# Mutations at a nanobody interface with a Chloroflexota cytotoxin

The target was a cytotoxin, or possibly one domain of it, from unclassified Chloroflexota.

Target: MKTVRVLVQPREAEVVRRLAPDPKKRVRAVLNALQDDPRLGEPLIGDLLGLWKVPVGQYRVVYRSRRRLVEIVSVGPRETIYIDLIRERRARGKG

Starting nanobody (numbered sequentially): QVQLQESGGGLVQAGGSLRLSCAASGRTSSKLAMGWFRQAPGKEREFVATVSSSGGSTVYADFVKGRFTLSRDNAKNMVYLQMNSLKPEDTAVYYCGASVNSPSYISPDDFHYWGQGTQVTVSS

Folding the sequences together gives this model.
């Protein structure tokens, strides 16, 4: 039973759309699987507390899971995605 | 949700055989590709073999071709790794893994559920 909605904001949808065909297919399979199992990934800690990650080869999908909604926060290369998110979170937090 | 439990590990002499089992449970587990990885001390987790959710497509690492056979019993939601002609180099913890993607994707980063592992020790 698919009772969970996966929300992809336009910015993240464009990132997925621009992926090469094979990574794009694999990311979309993960997004679909999140409708069945929001706990597919692993929780993040520290500066990214409250977010989850799921690996897709060299890419990561970072999301927030609430009740019946999975919100895709970022899709990107594993080498940079966490650093970029931490920088973004710190820039917002300092005001 | 999806849980994987390995069994069948142990101590065996070189040239011997072992059969590893992995029981999958939980919603959607029958839709997953499943396989085996192994990890020796101080090394990274290494691909061994994967099989599609239907059981119709299997991929093996080059080092295990001819010695190991992976099979799947969907009625019991089990996968089995028959390991023959074991060598001391096969000593490792063997992990069952499951993926929402095709078995052709053999990186640990393409697997989304893992068991706790079972030790295989091959003595010379």
């Amino acid at each position: 039973m698919k009772t969970v909605r996966v929300l992809v904001q336009p910015r993240e949808a464009e990132v997925v759309r621009r992926l090469a065909p094979d990574p794009k297919k694999r990311v979309r399979a993960v997004l679909n699987a999140l409708q069945d199992d929001p706990r597919l990934g692993e929780p993040l800690i520290g500066d990214l507390l409250g977010l989850w990650k799921v690996p897709v080869g060299q890419y990561r999908v970072v999301y927030r899971s609430r009740r019946r909604l999975v919100e895709i926060v970022s899709v990107g290369p594993r080498e940079t995605i966490y650093i970029d998110l931490i920088r973004e979170r710190r820039a917002r937090g300092k005001g | 949700q999806v849980q994987l439990q390995e069994s069948g590990g142990g101590l065996v002499q070189a040239g011997g055989s072992l059969r590893l089992s992995c029981a999958a449970s939980g919603r959607t587990s029958s839709k997953l590709a499943m396989g085996w990885f192994r990890q020796a001390p101080g090394k990274e987790r290494e691909f061994v073999a994967t099989v599609s959710s239907s059981g119709g497509s299997t991929v093996y690492a080059d080092f295990v071709k001819g010695r190991f056979t992976l099979s799947r019993d969907n009625a019991k939601n089990m996968v089995y790794l028959q390991m023959n002609s074991l060598k001391p180099e096969d000593t490792a913890v063997y992990y069952c893994g499951a993926s929402v993607n095709s078995p052709s994707y053999i990186s640990p980063d393409d697997f989304h559920y893992w068991g706790q592992g079972t030790q295989v020790t091959v003595s010379s």

All structures were computer-generated, and the effects on binding were predicted from them rather than measured.

## 1. H112L

Binder H112, in CDR3, rested against target L40 and P55 and hydrogen-bonded to the P55 backbone. The H112L variant showed much poorer predicted binding than the starting design. No reliable pose emerged. Leucine has no polar side-chain group, so hydrophobic packing alone may have been insufficient here.

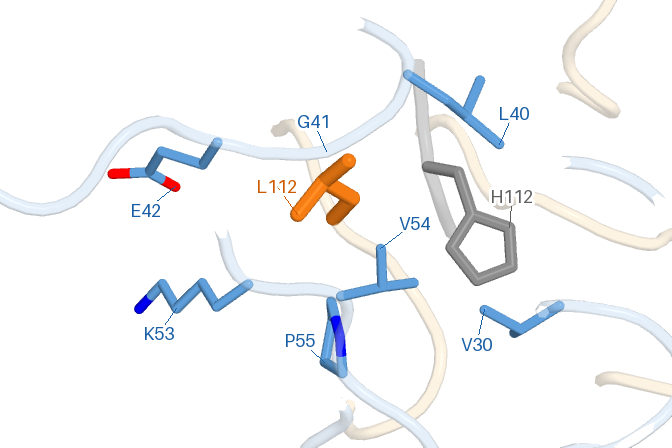
H112L near target L40, V54 and P55, with the old side chain gray, the new one orange and target residues blue. Each close-up shows one of several predicted models, with close polar atoms joined by dashes; only those that persist from model to model count as bonds in the text.

## 2. Y105K+D109Q+F111Y+Y113K

In CDR3, Y105 touched target D22 and R26, D109 formed a salt bridge with target R60, F111 grazed target P55, and Y113 met target D37 and L40. This mutant was predicted to bind far less strongly than the start. It could not be placed convincingly, perhaps because it shifted toward positive charge opposite an arginine-rich surface.

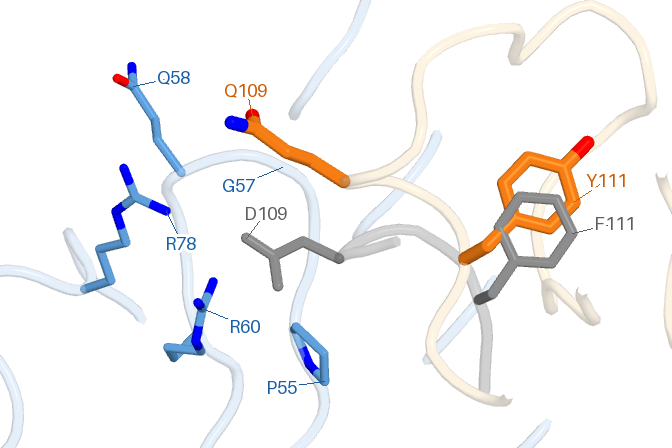
D109Q and F111Y with target P55, G57, R60 and R78.

## 3. N101E

Binder N101, also in CDR3, lay against target helix residue R26. Binding was modelled for N101E, which hurt it severely and left the pose uncertain. Although glutamate can pair with arginine, its charge may have been costly beside nonpolar target A29 and V30.

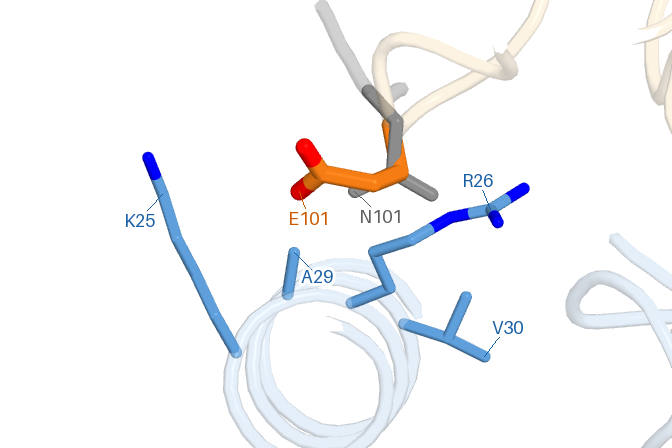
N101E with target K25, R26, A29 and V30.

## 4. S29A+D110N+H112Q+Y113R

Binder S29, in CDR1, made no stable contact, while D110 formed a salt bridge with target R26. H112 contacted target L40 and P55, and Y113 hydrogen-bonded to target D37. The variant showed better predicted binding and became the running best.

Binder A29 remained uninvolved. N110 replaced the salt bridge with a hydrogen bond and retained the bond to the target G57 backbone. Q112 preserved the bond to the target P55 backbone and packed against L40 and V54, while R113 bonded to the target backbone at R39 and L40. Elsewhere, binder K31 paired with target D36, Q1 reached target R39, and V100 reached target L40. These additions may explain the gain, which could not be assigned to any one mutation.

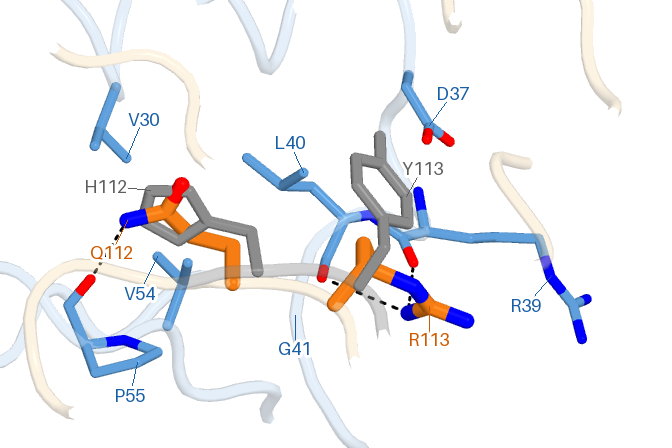
H112Q and Y113R with target D37, R39, L40, V54 and P55.

## 5. K31R+N101V+D109E+R113W

In the running best, K31 paired with target D36, N101 touched target R26, D109 bridged target R60 and R78, and R113 bonded to the target's L40 loop. The mutant was expected to bind much less strongly, and no dependable pose was found. Tryptophan lacks arginine's flexible hydrogen-bonding reach, and the charge-preserving mutations altered salt-bridge geometry; either could have mattered.

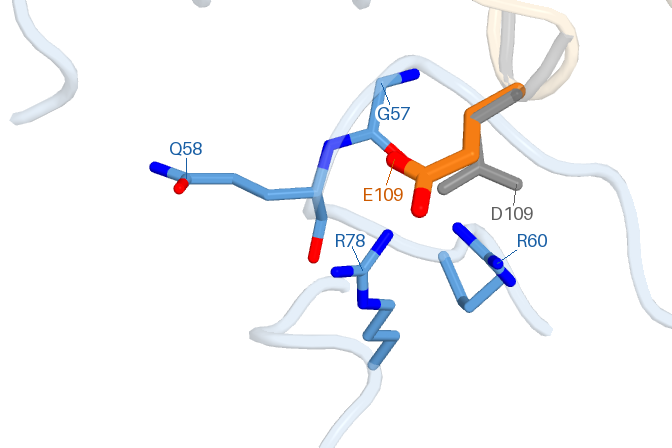
D109E, overlaid on the earlier pose, with target G57, R60 and R78.

## 6. D109K

Besides its salt bridges to target R60 and R78, binder D109 made a backbone-to-backbone hydrogen bond with target G57. Computed binding suffered greatly with D109K, and the complex lacked a settled arrangement. Charge reversal probably turned attraction to the arginines into repulsion.

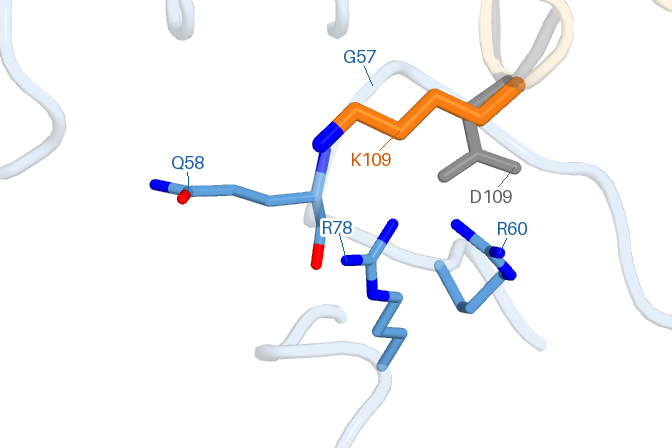
D109K, overlaid on the earlier pose, with target G57, R60 and R78.

## 7. R27P+V100Y+Y105L+N110H

Binder R27, in CDR1, bonded to the target backbone at M1 and D36. V100 sat against target A29, V30, A33 and L40, while Y105 and N110 hydrogen-bonded to target D22 and R26, respectively. The variant showed far poorer predicted binding, without a credible pose. Lost hydrogen bonds and crowding by tyrosine at position 100 were plausible but inseparable causes.

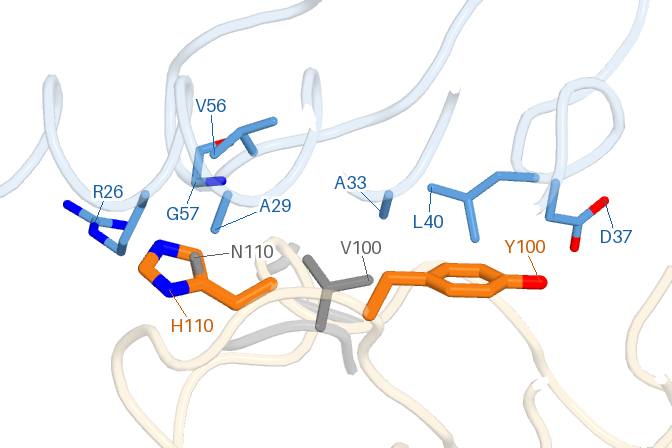
V100Y and N110H, overlaid on the earlier pose, with target R26, A33, L40 and G57.

## 8. T28Y+V100F+Q112M+R113K

Binder T28 touched target D36, V100 covered the nonpolar patch around target V30, and Q112 and R113 bonded to the target backbone near P55 and L40, respectively. This mutant was predicted to bind less strongly than the running best.

Y28 now met target A33, F100 extended to target V54, and K113 bonded to the target R39 and G41 backbone. M112 packed against target L40 and P55 but made no hydrogen bond. Binder N101 moved from target R26 toward V56 and G57, K31 lost its salt bridge, and Y105 lost its bond to target D22. The bulkier residues may have shifted the binder, sacrificing polar contacts.

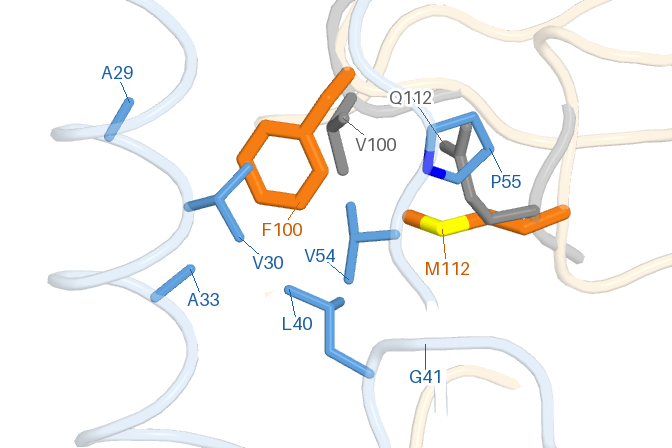
V100F and Q112M with target V30, A33, L40, V54 and P55, the old binder overlaid on the new pose.

## 9. V100D

Binder V100 nestled among target A29, V30, A33 and L40. Binding was evaluated for V100D, which was predicted to weaken it sharply. No trustworthy pose resulted, probably because a carboxylate would have to shed water on this hydrophobic patch without gaining a charged partner.

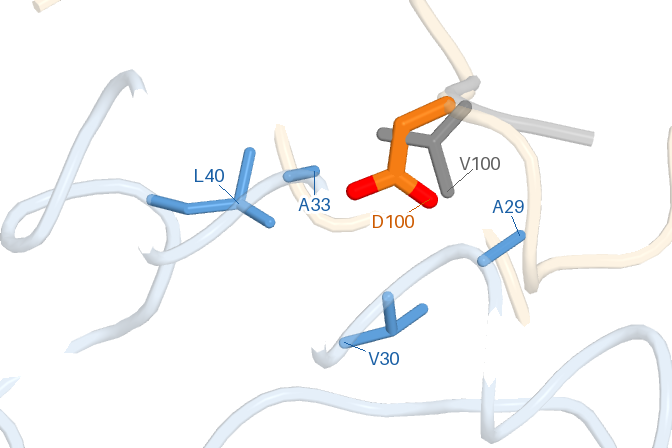
V100D, overlaid on the earlier pose, with target A29, V30, A33 and L40.

## 10. T28S+Y105L+D109N+N110M

Binder T28 contacted target D36, Y105 bonded to target D22, D109 paired with target R60 and R78, and N110 bonded to target R26 and G57. The variant showed much poorer modelled binding and no well-defined placement. Removing a hydroxyl, a charge and an amide from CDR3 together may have cost too many polar interactions.

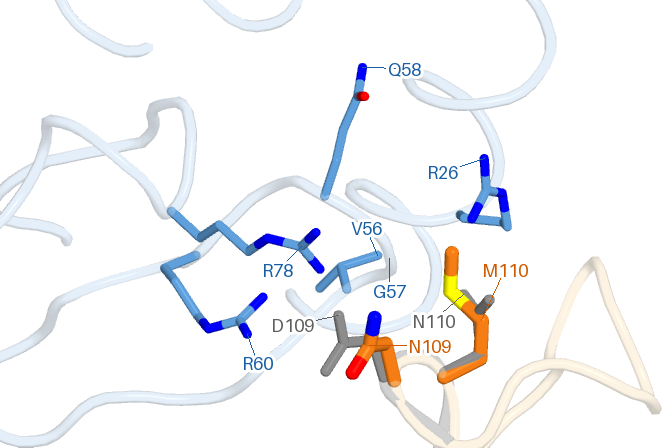
D109N and N110M, overlaid on the earlier pose, with target R26, G57, R60 and R78.

## 11. N110D

This mutation restored the starting residue where binder N110 hydrogen-bonded to target R26 and the G57 backbone. The N110D variant was expected to bind far less strongly than the running best, and its pose was unresolved. Aspartate had formed a salt bridge in the starting design, so the contacts did not explain this result. The preference for asparagine apparently depended on the accompanying mutations.

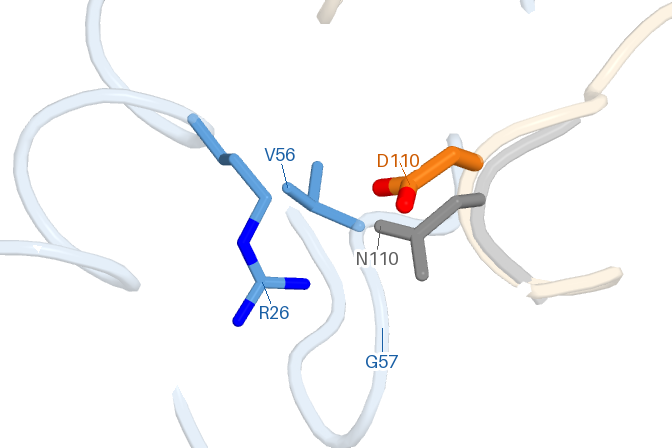
N110D, overlaid on the earlier pose, with target R26, V56 and G57.

## 12. N101S

Binder N101 still leaned on target R26. Binding was modelled for N101S, which neither helped nor hurt it appreciably, and the mutation was not kept. Serine only brushed that arginine, suggesting that the asparagine's contact had contributed little.

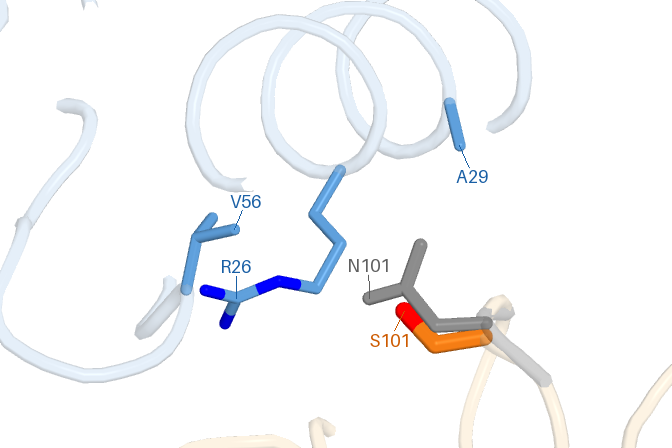
N101S with target R26, A29 and V56.

## 13. N101F

Binder N101, whose only partner was target R26, was replaced with an aromatic residue. The N101F variant showed much better predicted binding and became the running best.

F101 packed against target R26, A29, V30 and V56, spanning helix and strand. Binder V100 gave up target A29, while Q112 gained packing with target P55. The ring probably filled a hydrophobic space that asparagine and serine left open and that suited glutamate poorly.

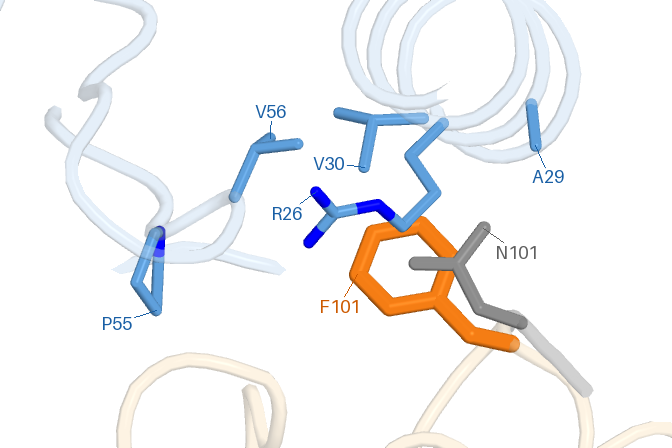
N101F with target R26, A29, V30 and V56.

## 14. F101Y+S104L+D109S+R113Y

Binder F101 lay between the target helix and V56, S104 had no lasting contact, D109 engaged target G57, R60 and R78, and R113 bonded to the target L40 and G41 backbone. The mutant was predicted to bind much less strongly than the new running best.

Y101 no longer reached target V56, neither L104 nor S109 made stable contact, and Y113 bonded to target D37 instead. Binder V100 also lost target L40, Y105 its packing with target D22, and N110 its bond to target G57. Losing the D109 salt bridges may have loosened CDR3, although the mutations could not be separated.

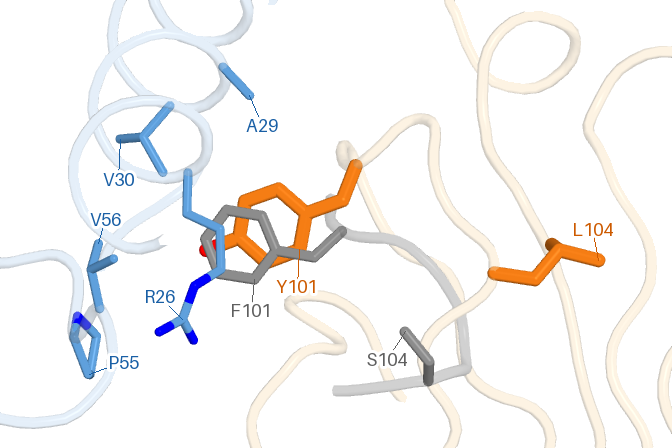
F101Y and S104L with target R26, A29, V30 and V56.

## 15. K31R+Y105K+D109Q+R113D

Binder K31 paired with target D36, Y105 met target D22 and R26, D109 bridged target R60 and R78, and R113 bonded to the target's L40 loop. Together, these mutations greatly hurt computed binding, leaving no convincing pose. Neutralizing position 109 was again a possible cause, as was placing aspartate near the target loop's backbone carbonyls.

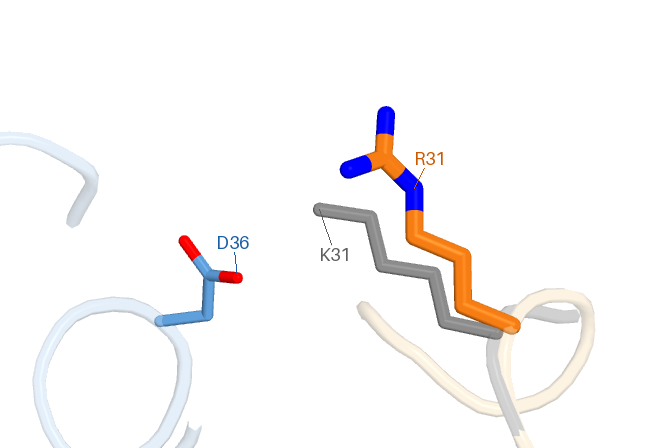
K31R, overlaid on the earlier pose, with target D36.

## 16. S104N+Y105E+Q112L+R113Y

Binder S104 had no regular partner, Y105 contacted target D22 and R26, and Q112 and R113 bonded to the target backbone around P55 and L40, respectively. The variant showed far poorer predicted binding and could not be positioned reliably. Leucine at 112 had already been unfavorable alone, and glutamate at 105 may also have repelled target D22.

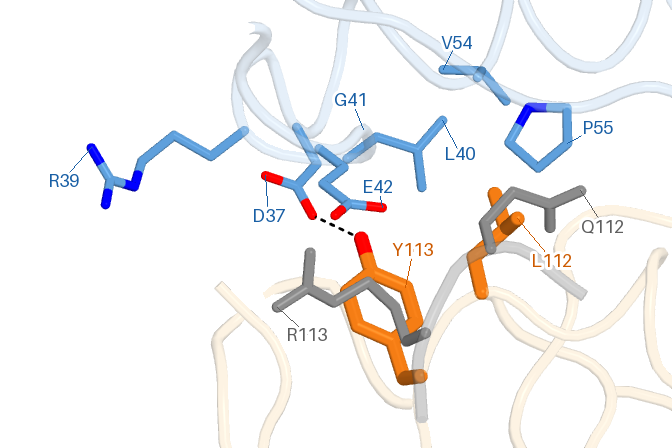
Q112L and R113Y with target L40, G41, V54 and P55.

## What the predictions favored

The best design overall was mutant 13, which carried S29A+N101F+D110N+H112Q+Y113R. It had a confidently modelled interface and was predicted to bind far better than the start.

Final nanobody: QVQLQESGGGLVQAGGSLRLSCAASGRTASKLAMGWFRQAPGKEREFVATVSSSGGSTVYADFVKGRFTLSRDNAKNMVYLQMNSLKPEDTAVYYCGASVFSPSYISPDNFQRWGQGTQVTVSS

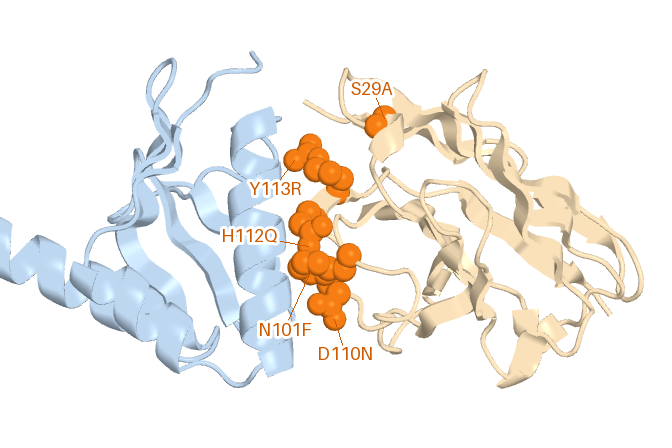
The final complex, with the target pale blue, the binder pale orange and side chains differing from the start as orange spheres.

The predictions favored a hydrophobic CDR3 center: valine at binder position 100 against target V30, A33 and L40, and phenylalanine at 101 between the target helix and V56. Around it, they favored aspartate at 109 facing target R60 and R78, neutral asparagine at 110 in this background, and a polar hydrogen-bond donor such as glutamine at 112 beside target P55.

The best design also had Y105 against target D22 and R26, R113 along the target L40 loop, and R27, T28 and K31 around target D36. These positions were only varied in combination, so their individual requirements remained less certain.

The predictions argued against acidic residues at 100 or 101, lysine at 109, leucine at 112, and a return to aspartate at 110 once its neighbors had changed.